User: Which surface of the TfoX N-terminal domain-containing protein does this nanobody cover?

Target: MATSKEGKDFILEQTSLLDCVTARPMMGEYLLYNDGLLFGGIYDERLLVKIVPENEKYNMEEVIPYKGAKPMYHLEETWNRELVRDIILDTCKGLPINTKK

Starting nanobody: DVQLVESGGGLVQPGGSLRLSCAASGFTFDNYHMGWFRQAPGKEREFIGAIFAGSGYVYYAVSEKGRFTISRDNSKNTLYLQMNSLRPEDTAVYYCAATDEDFLGFLYDDEYYYWGQGTLVTVSS

Modelled complex:
């Protein structure tokens, strides 16, 4: 019930068309940020992104990453780096501007 | 005019118990995920635990080892932290925090939108 360092490294490699994707450990899994904006995570070796209207067109399967969490979209085609880029960018477009800091 | 106000801190002997309260106003409390953090002198702020809006599910930091219980009372707009079996190393300023964002990063303090001023807990003989 976790994401290996190797799985995290592989998924980050698939985001390489974006310059500012980073990962942050989260209870044996990983949070994913694009230029500081939290857009998803890696849960049980799977790339998940937040559900927004802008990414509904990709017809991704909904999964619940952990107990109590909202559903997220599972980006299955991680080898397709252009699709990964497009989905992450569209996901970020649908997220509110974060003013926490 | 969002406000979070912690109370219930004070001096307690090792082995004792305290219940902290966090009174909330200026937002719809029921829709907000809540967390407890603490900061001992000279240390980084540390996650204690978080409680989800709606579901009420609670996640605890592994380090608290079952001594702490988080609850909320939406009818009173209040978050609670029950601390038992207190030790000198629990001495810290305790903060409550809130966010209405998707609660993926609840472990990290920079994912919380609103913060209280803190209440001091001192555990000493």
């Amino acid at each position: 019930m976790a994401t290996s360092k190797e799985g995290k490294d592989f998924i980050l490699e698939q985001t390489s068309l974006l310059d500012c994707v980073t990962a942050r450990p989260m209870m044996g899994e990983y949070l994913l940020y694009n230029d500081g904006l939290l857009f998803g995570g890696i849960y049980d070796e799977r790339l998940l992104v937040k559900i927004v209207p802008e990414n509904e067109k990709y017809n991704m399967e909904e999964v619940i990453p952990y107990k109590g969490a909202k559903p997220m979209y599972h980006l299955e085609e991680t080898w397709n780096r252009e699709l990964v880029r497009d989905i992450i960018l569209d996901t970020c477009k649908g997220l509110p501007i974060n003013t926490k800091k | 005019d969002v406000q979070l106000v912690e109370s219930g801190g004070g001096l307690v002997q090792p082995g004792g118990s305290l219940r902290l309260s966090c009174a909330a106003s200026g937002f719809t409390f029921d829709n907000y995920h809540m967390g407890w953090f603490r900061q001992a002198p000279g240390k980084e702020r540390e996650f204690i635990g978080a409680i989800f809006a709606g579901s009420g599910y609670v996640y605890y930091a592994v380090s608290e080892k079952g001594r702490f219980t988080i609850s909320r009372d939406n009818s009173k707009n209040t978050l609670y932290l029950q601390m038992n079996s207190l030790r000198p190393e629990d001495t810290a300023v305790y903060y409550c925090a809130a966010t209405d964002e998707d609660f993926l990063g609840f472990l990290y303090d920079d994912e919380y939108y609103y913060w209280g001023q803190g209440t001091l807990v001192t555990v000493s003989s």

Advisor: It covers several strands and the loops beside them. Numbering runs sequentially along each chain, without an antibody scheme. From CDR3, Leu104, Phe106 and Tyr108 lie on a largely nonpolar patch that includes the target's Met26, Met27, Leu31 and Met72, while acidic side chains pair with target Arg24 and Lys70. CDR2 rests on the target loop from Tyr66 to Gly68. All structures, gains and losses here come from computation, not measurement.

User: What does F52L do in CDR2?

Advisor: It brings a large predicted loss. Phe52 lies against the target's Tyr66 and Gly68, and with leucine there is no reliable model of the complex. The starting design may depend on that ring, and it remains the baseline.

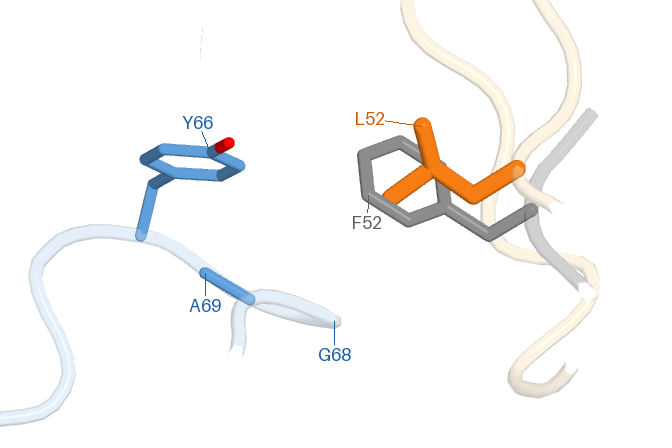
F52L near target Tyr66, Gly68 and Ala69, with the old side chain gray, the new one orange and target residues blue. The close-ups each come from a single predicted structure, whose polar contacts are dashed; a bond that most other predictions lack is treated as absent in the text.

User: And S55T, in the same loop?

Advisor: This is also a large predicted loss. Ser55 only grazes target Gly68, and the mutant cannot be placed with confidence. Threonine's extra methyl might crowd the loop, but so light a contact does not explain the result.

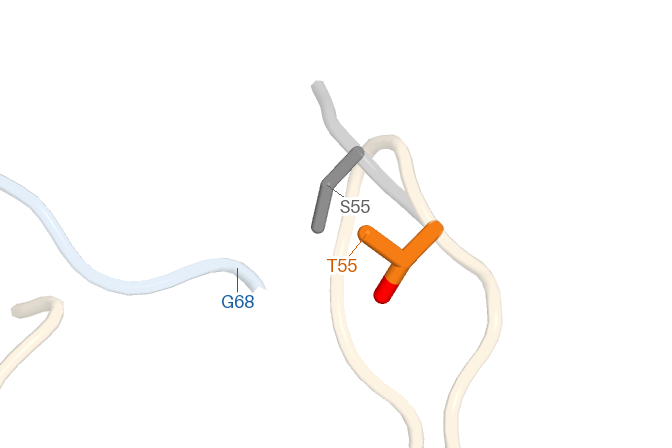
S55T beside the target's Gly68.

User: How about G105L in CDR3?

Advisor: The predicted loss is large. Gly105 sits just within reach of target Met26, Leu31 and Leu38, and the leucine mutant has no dependable bound arrangement. There may be no room for a side chain.

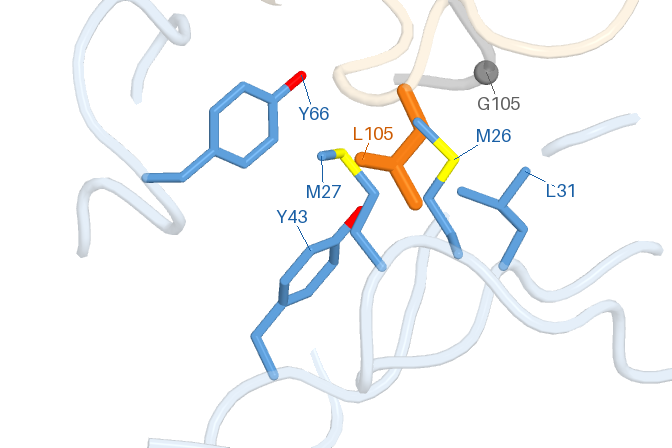
G105L laid onto the earlier design's pose, with target Met26, Met27, Leu31, Tyr43 and Tyr66.

User: What happens with F103N, also in CDR3?

Advisor: It gives a large predicted gain and becomes the baseline. Phe103 hydrogen bonds through its backbone to target Tyr66, whereas Asn103 merely brushes target Leu38. The new bonds appear elsewhere: binder Ser55 reaches the backbone of target Gly68, binder Glu101 forms a salt bridge with target Lys70, and binder Asp102 trades packing against target Lys50 for a backbone hydrogen bond to it. Removing the bulky ring plausibly lets both loops settle better.

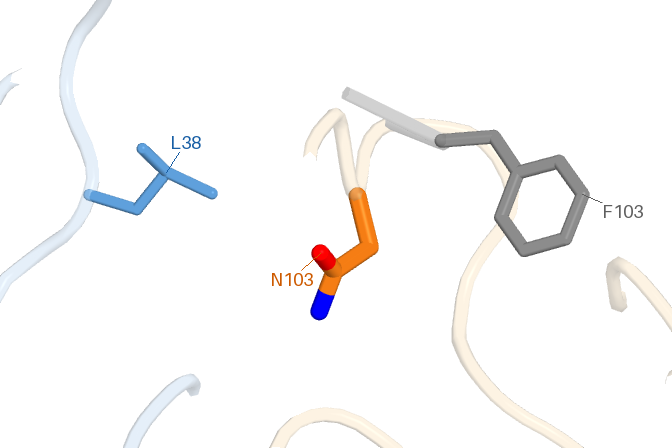
F103N next to target Leu38.

User: On that baseline, what does Y57R do in CDR2?

Advisor: The prediction is essentially unchanged, so Tyr57 stays. Both side chains lie against target Lys67 and Gly68, though arginine puts a positive charge near that lysine. Binder residues 52, 102 and 104 pick up packing contacts, while the last two also give up others, including the hydrogen bond to target Lys50. These shifts may cancel.

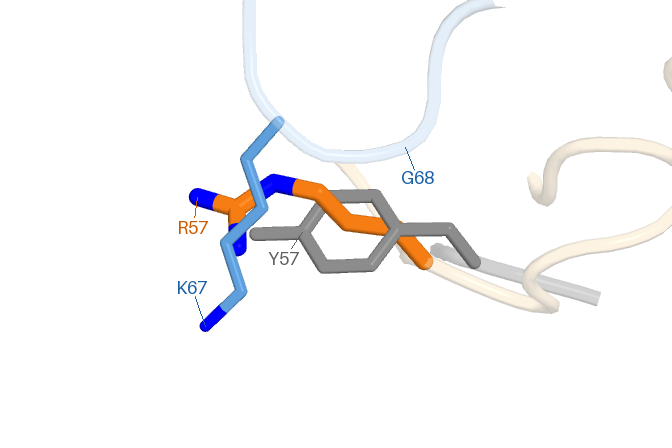
Y57R with target Lys67 and Gly68.

User: What about G105D?

Advisor: A large predicted loss follows. Glycine's light contacts with target Met26, Leu31 and Leu38 give way to a complex too uncertain to interpret. Aspartate adds charge in a greasy spot, but since leucine also fares badly, bulk or backbone shape is the likelier shared cause.

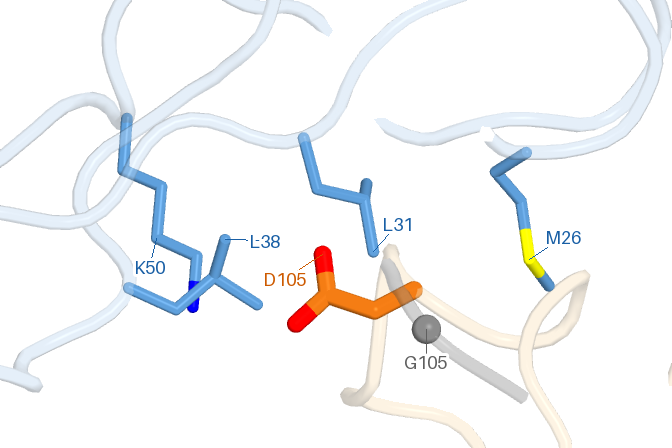
G105D among target Met26, Leu31, Leu38 and Lys50.

User: How does E101D in CDR3 fare?

Advisor: It is a predicted loss. Either acid rests against target Lys70 and forms a salt bridge with it, so the contacts do not account for the difference. The shorter aspartate may simply reach less comfortably.

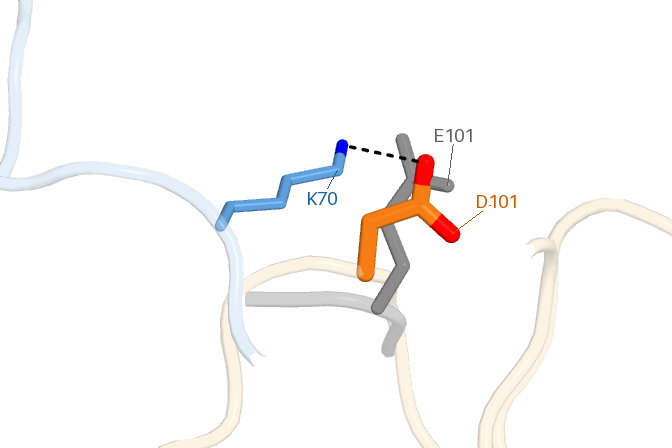
E101D beside target Lys70.

User: And Y113T, toward the end of CDR3?

Advisor: That is neutral in the prediction, and the baseline keeps tyrosine. Tyr113 only skims target Lys100 in this baseline, and threonine makes no consistent contact, which suggests the ring contributes little.

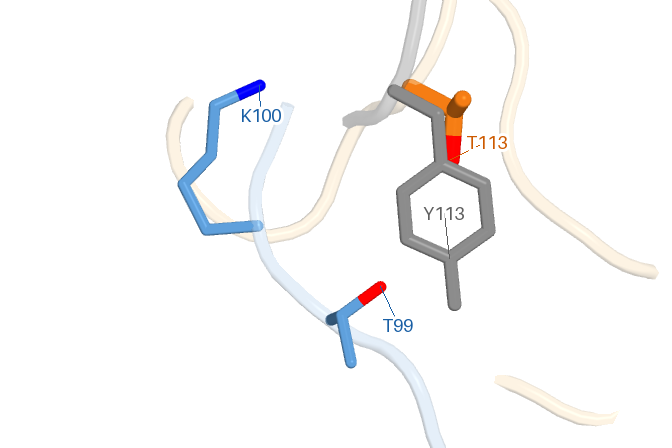
Y113T near target Thr99 and Lys100.

User: What does G105L do with Asn103 present?

Advisor: Again it produces a large predicted loss. Glycine fits beside target Met26, Leu31 and Leu38, while leucine leaves the nanobody's placement uncertain. F103N apparently does nothing to ease this restriction.

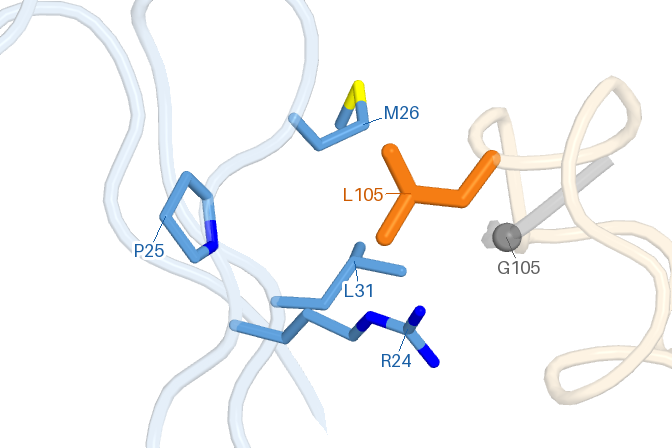
G105L with target Arg24, Pro25, Met26 and Leu31.

User: And G105I?

Advisor: Isoleucine, too, causes a large predicted loss, with no trustworthy model of its contacts. Target Met26, Leu31 and Leu38 might seem to invite a hydrophobic partner, yet the loop probably needs glycine's small size or its backbone freedom.

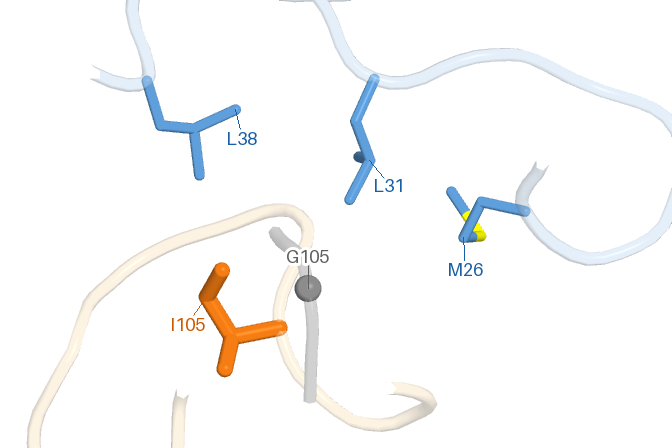
G105I beside target Met26, Leu31 and Leu38.

User: What comes of E111V in CDR3?

Advisor: The outcome is a large predicted loss. Glu111 forms salt bridges with target Arg24 and Lys100 and a hydrogen bond with target Tyr33. Valine's side chain can make none of these, which likely explains why no convincing complex emerges.

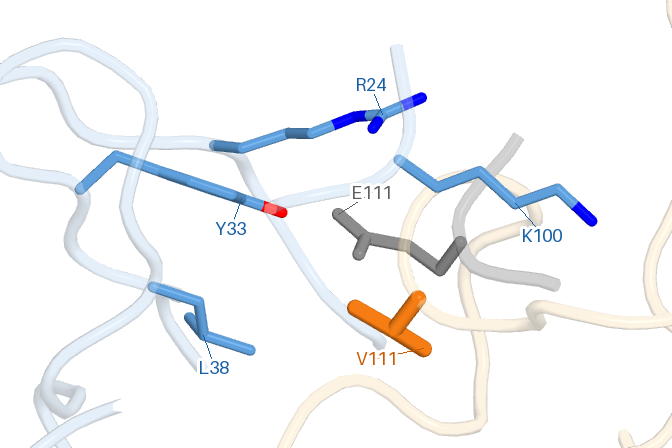
E111V with target Arg24, Tyr33, Leu38 and Lys100.

User: How does L104Y in CDR3 compare?

Advisor: It registers a predicted loss. Leu104 nestles among target Gly40, Lys50, Tyr66 and Met72. Tyrosine keeps only Tyr66 of these, adding contact with target Ala69 and a hydrogen bond to the backbone of target Lys70. The larger ring seems to shift out of the hollow that leucine fills, and the new bond does not appear to compensate.

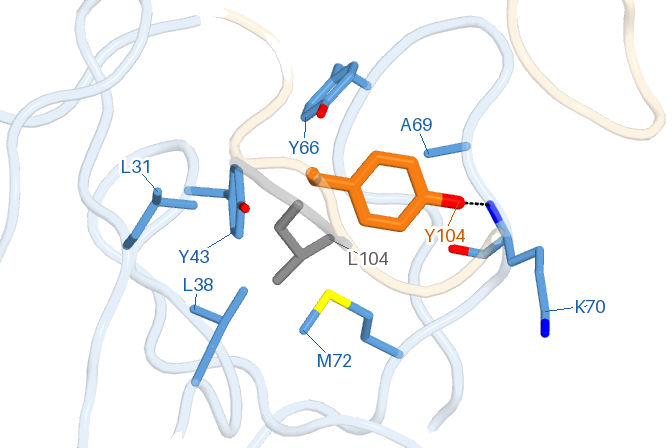
L104Y amid target Leu31, Leu38, Tyr43, Tyr66, Ala69, Lys70 and Met72.

User: What about L107G, further along that loop?

Advisor: This mutation yields a predicted gain and joins F103N in the baseline. Leu107 leans on target Met26 and Met27, while glycine retains only a faint contact with Met26. Reduced contact does not explain a gain, though glycine might let CDR3 bend more easily between Phe106 and Tyr108.

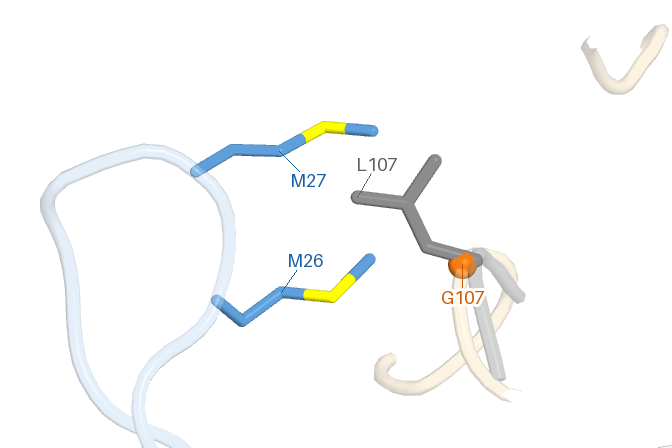
L107G near target Met26 and Met27.

User: What does F52L do on this baseline?

Advisor: Here it is a predicted gain, and it is carried forward. Phe52 contacts target Tyr66 and Gly68, and Leu52 keeps just Gly68, so the contacts offer no clear reason. The same mutation is a large predicted loss in the starting design. Perhaps the altered CDR3 makes the ring dispensable, but the roles of F103N and L107G in this reversal cannot be separated.

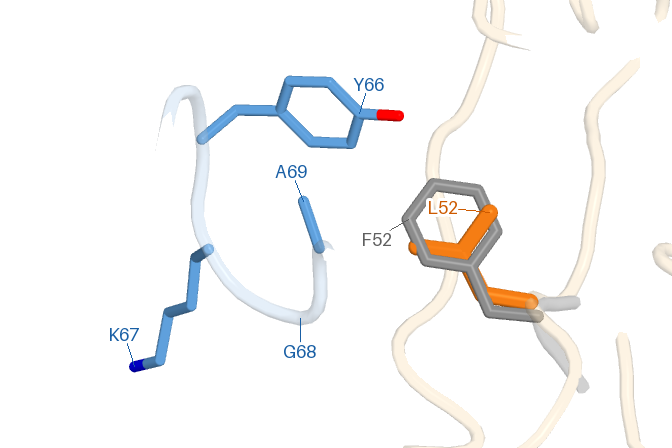
F52L alongside target Tyr66, Lys67, Gly68 and Ala69.

User: And D110Y in CDR3?

Advisor: It leads to a large predicted loss. Asp110 forms a salt bridge with target Arg24. Tyrosine instead lies against that arginine and hydrogen bonds to it and to target Tyr33. Binder Glu111 also loses its bridge to Arg24, and binder Asp102 its backbone bond to target Lys50. Neutral contacts appear to be a poor substitute for the charge pairs.

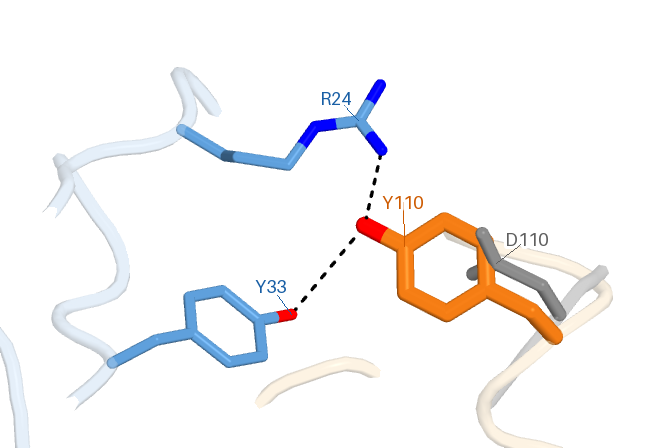
D110Y with target Arg24 and Tyr33.

User: What does N103Q change?

Advisor: The prediction stays about level, so Asn103 remains. Asparagine lightly touches target Leu38, and glutamine does the same while also grazing target Tyr66. The length of the amide seems to matter little.

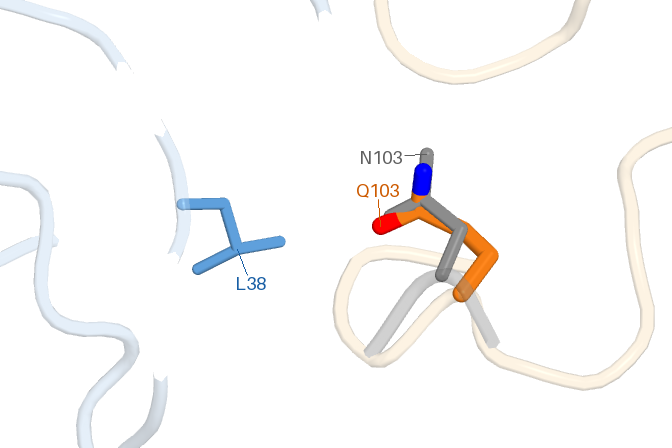
N103Q beside target Leu38.

User: Which design comes out best overall?

Advisor: The F52L/F103N/L107G mutant does, with a large predicted gain over the start and a confidently modelled interface.

Its sequence: DVQLVESGGGLVQPGGSLRLSCAASGFTFDNYHMGWFRQAPGKEREFIGAILAGSGYVYYAVSEKGRFTISRDNSKNTLYLQMNSLRPEDTAVYYCAATDEDNLGFGYDDEYYYWGQGTLVTVSS

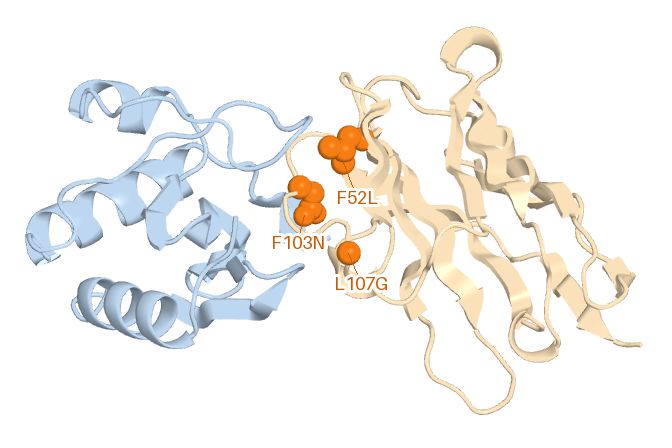
The whole final complex, with the target pale blue, the binder pale orange and the side chains changed by F52L/F103N/L107G as orange spheres.

User: What does this target want from a binder?

Advisor: The predictions favor a hydrophobic center flanked by acids. In the center, binder Leu104 fits against target Gly40, Lys50, Tyr66 and Met72. The binder's aromatic Tyr59, Phe106 and Tyr108 together cover target Met26, Met27, Leu31 and Tyr66, although no mutant tests them. On the flanks, binder Asp110 and Glu111 pair with target Arg24, and binder Glu101 and Asp102 with target Lys70. In CDR2, the small, polar Ser55 bonds to the backbone of target Gly68.

They also favor an amide at binder position 103, glycine at 105 and 107, and, with that CDR3 in place, leucine at 52. Positions 57 and 113 tolerate the replacements tried. They argue against adding a side chain at 105, replacing the acids at 110 or 111 with neutral residues, shortening Glu101, putting tyrosine at 104 or, at least in the starting design, putting threonine at 55.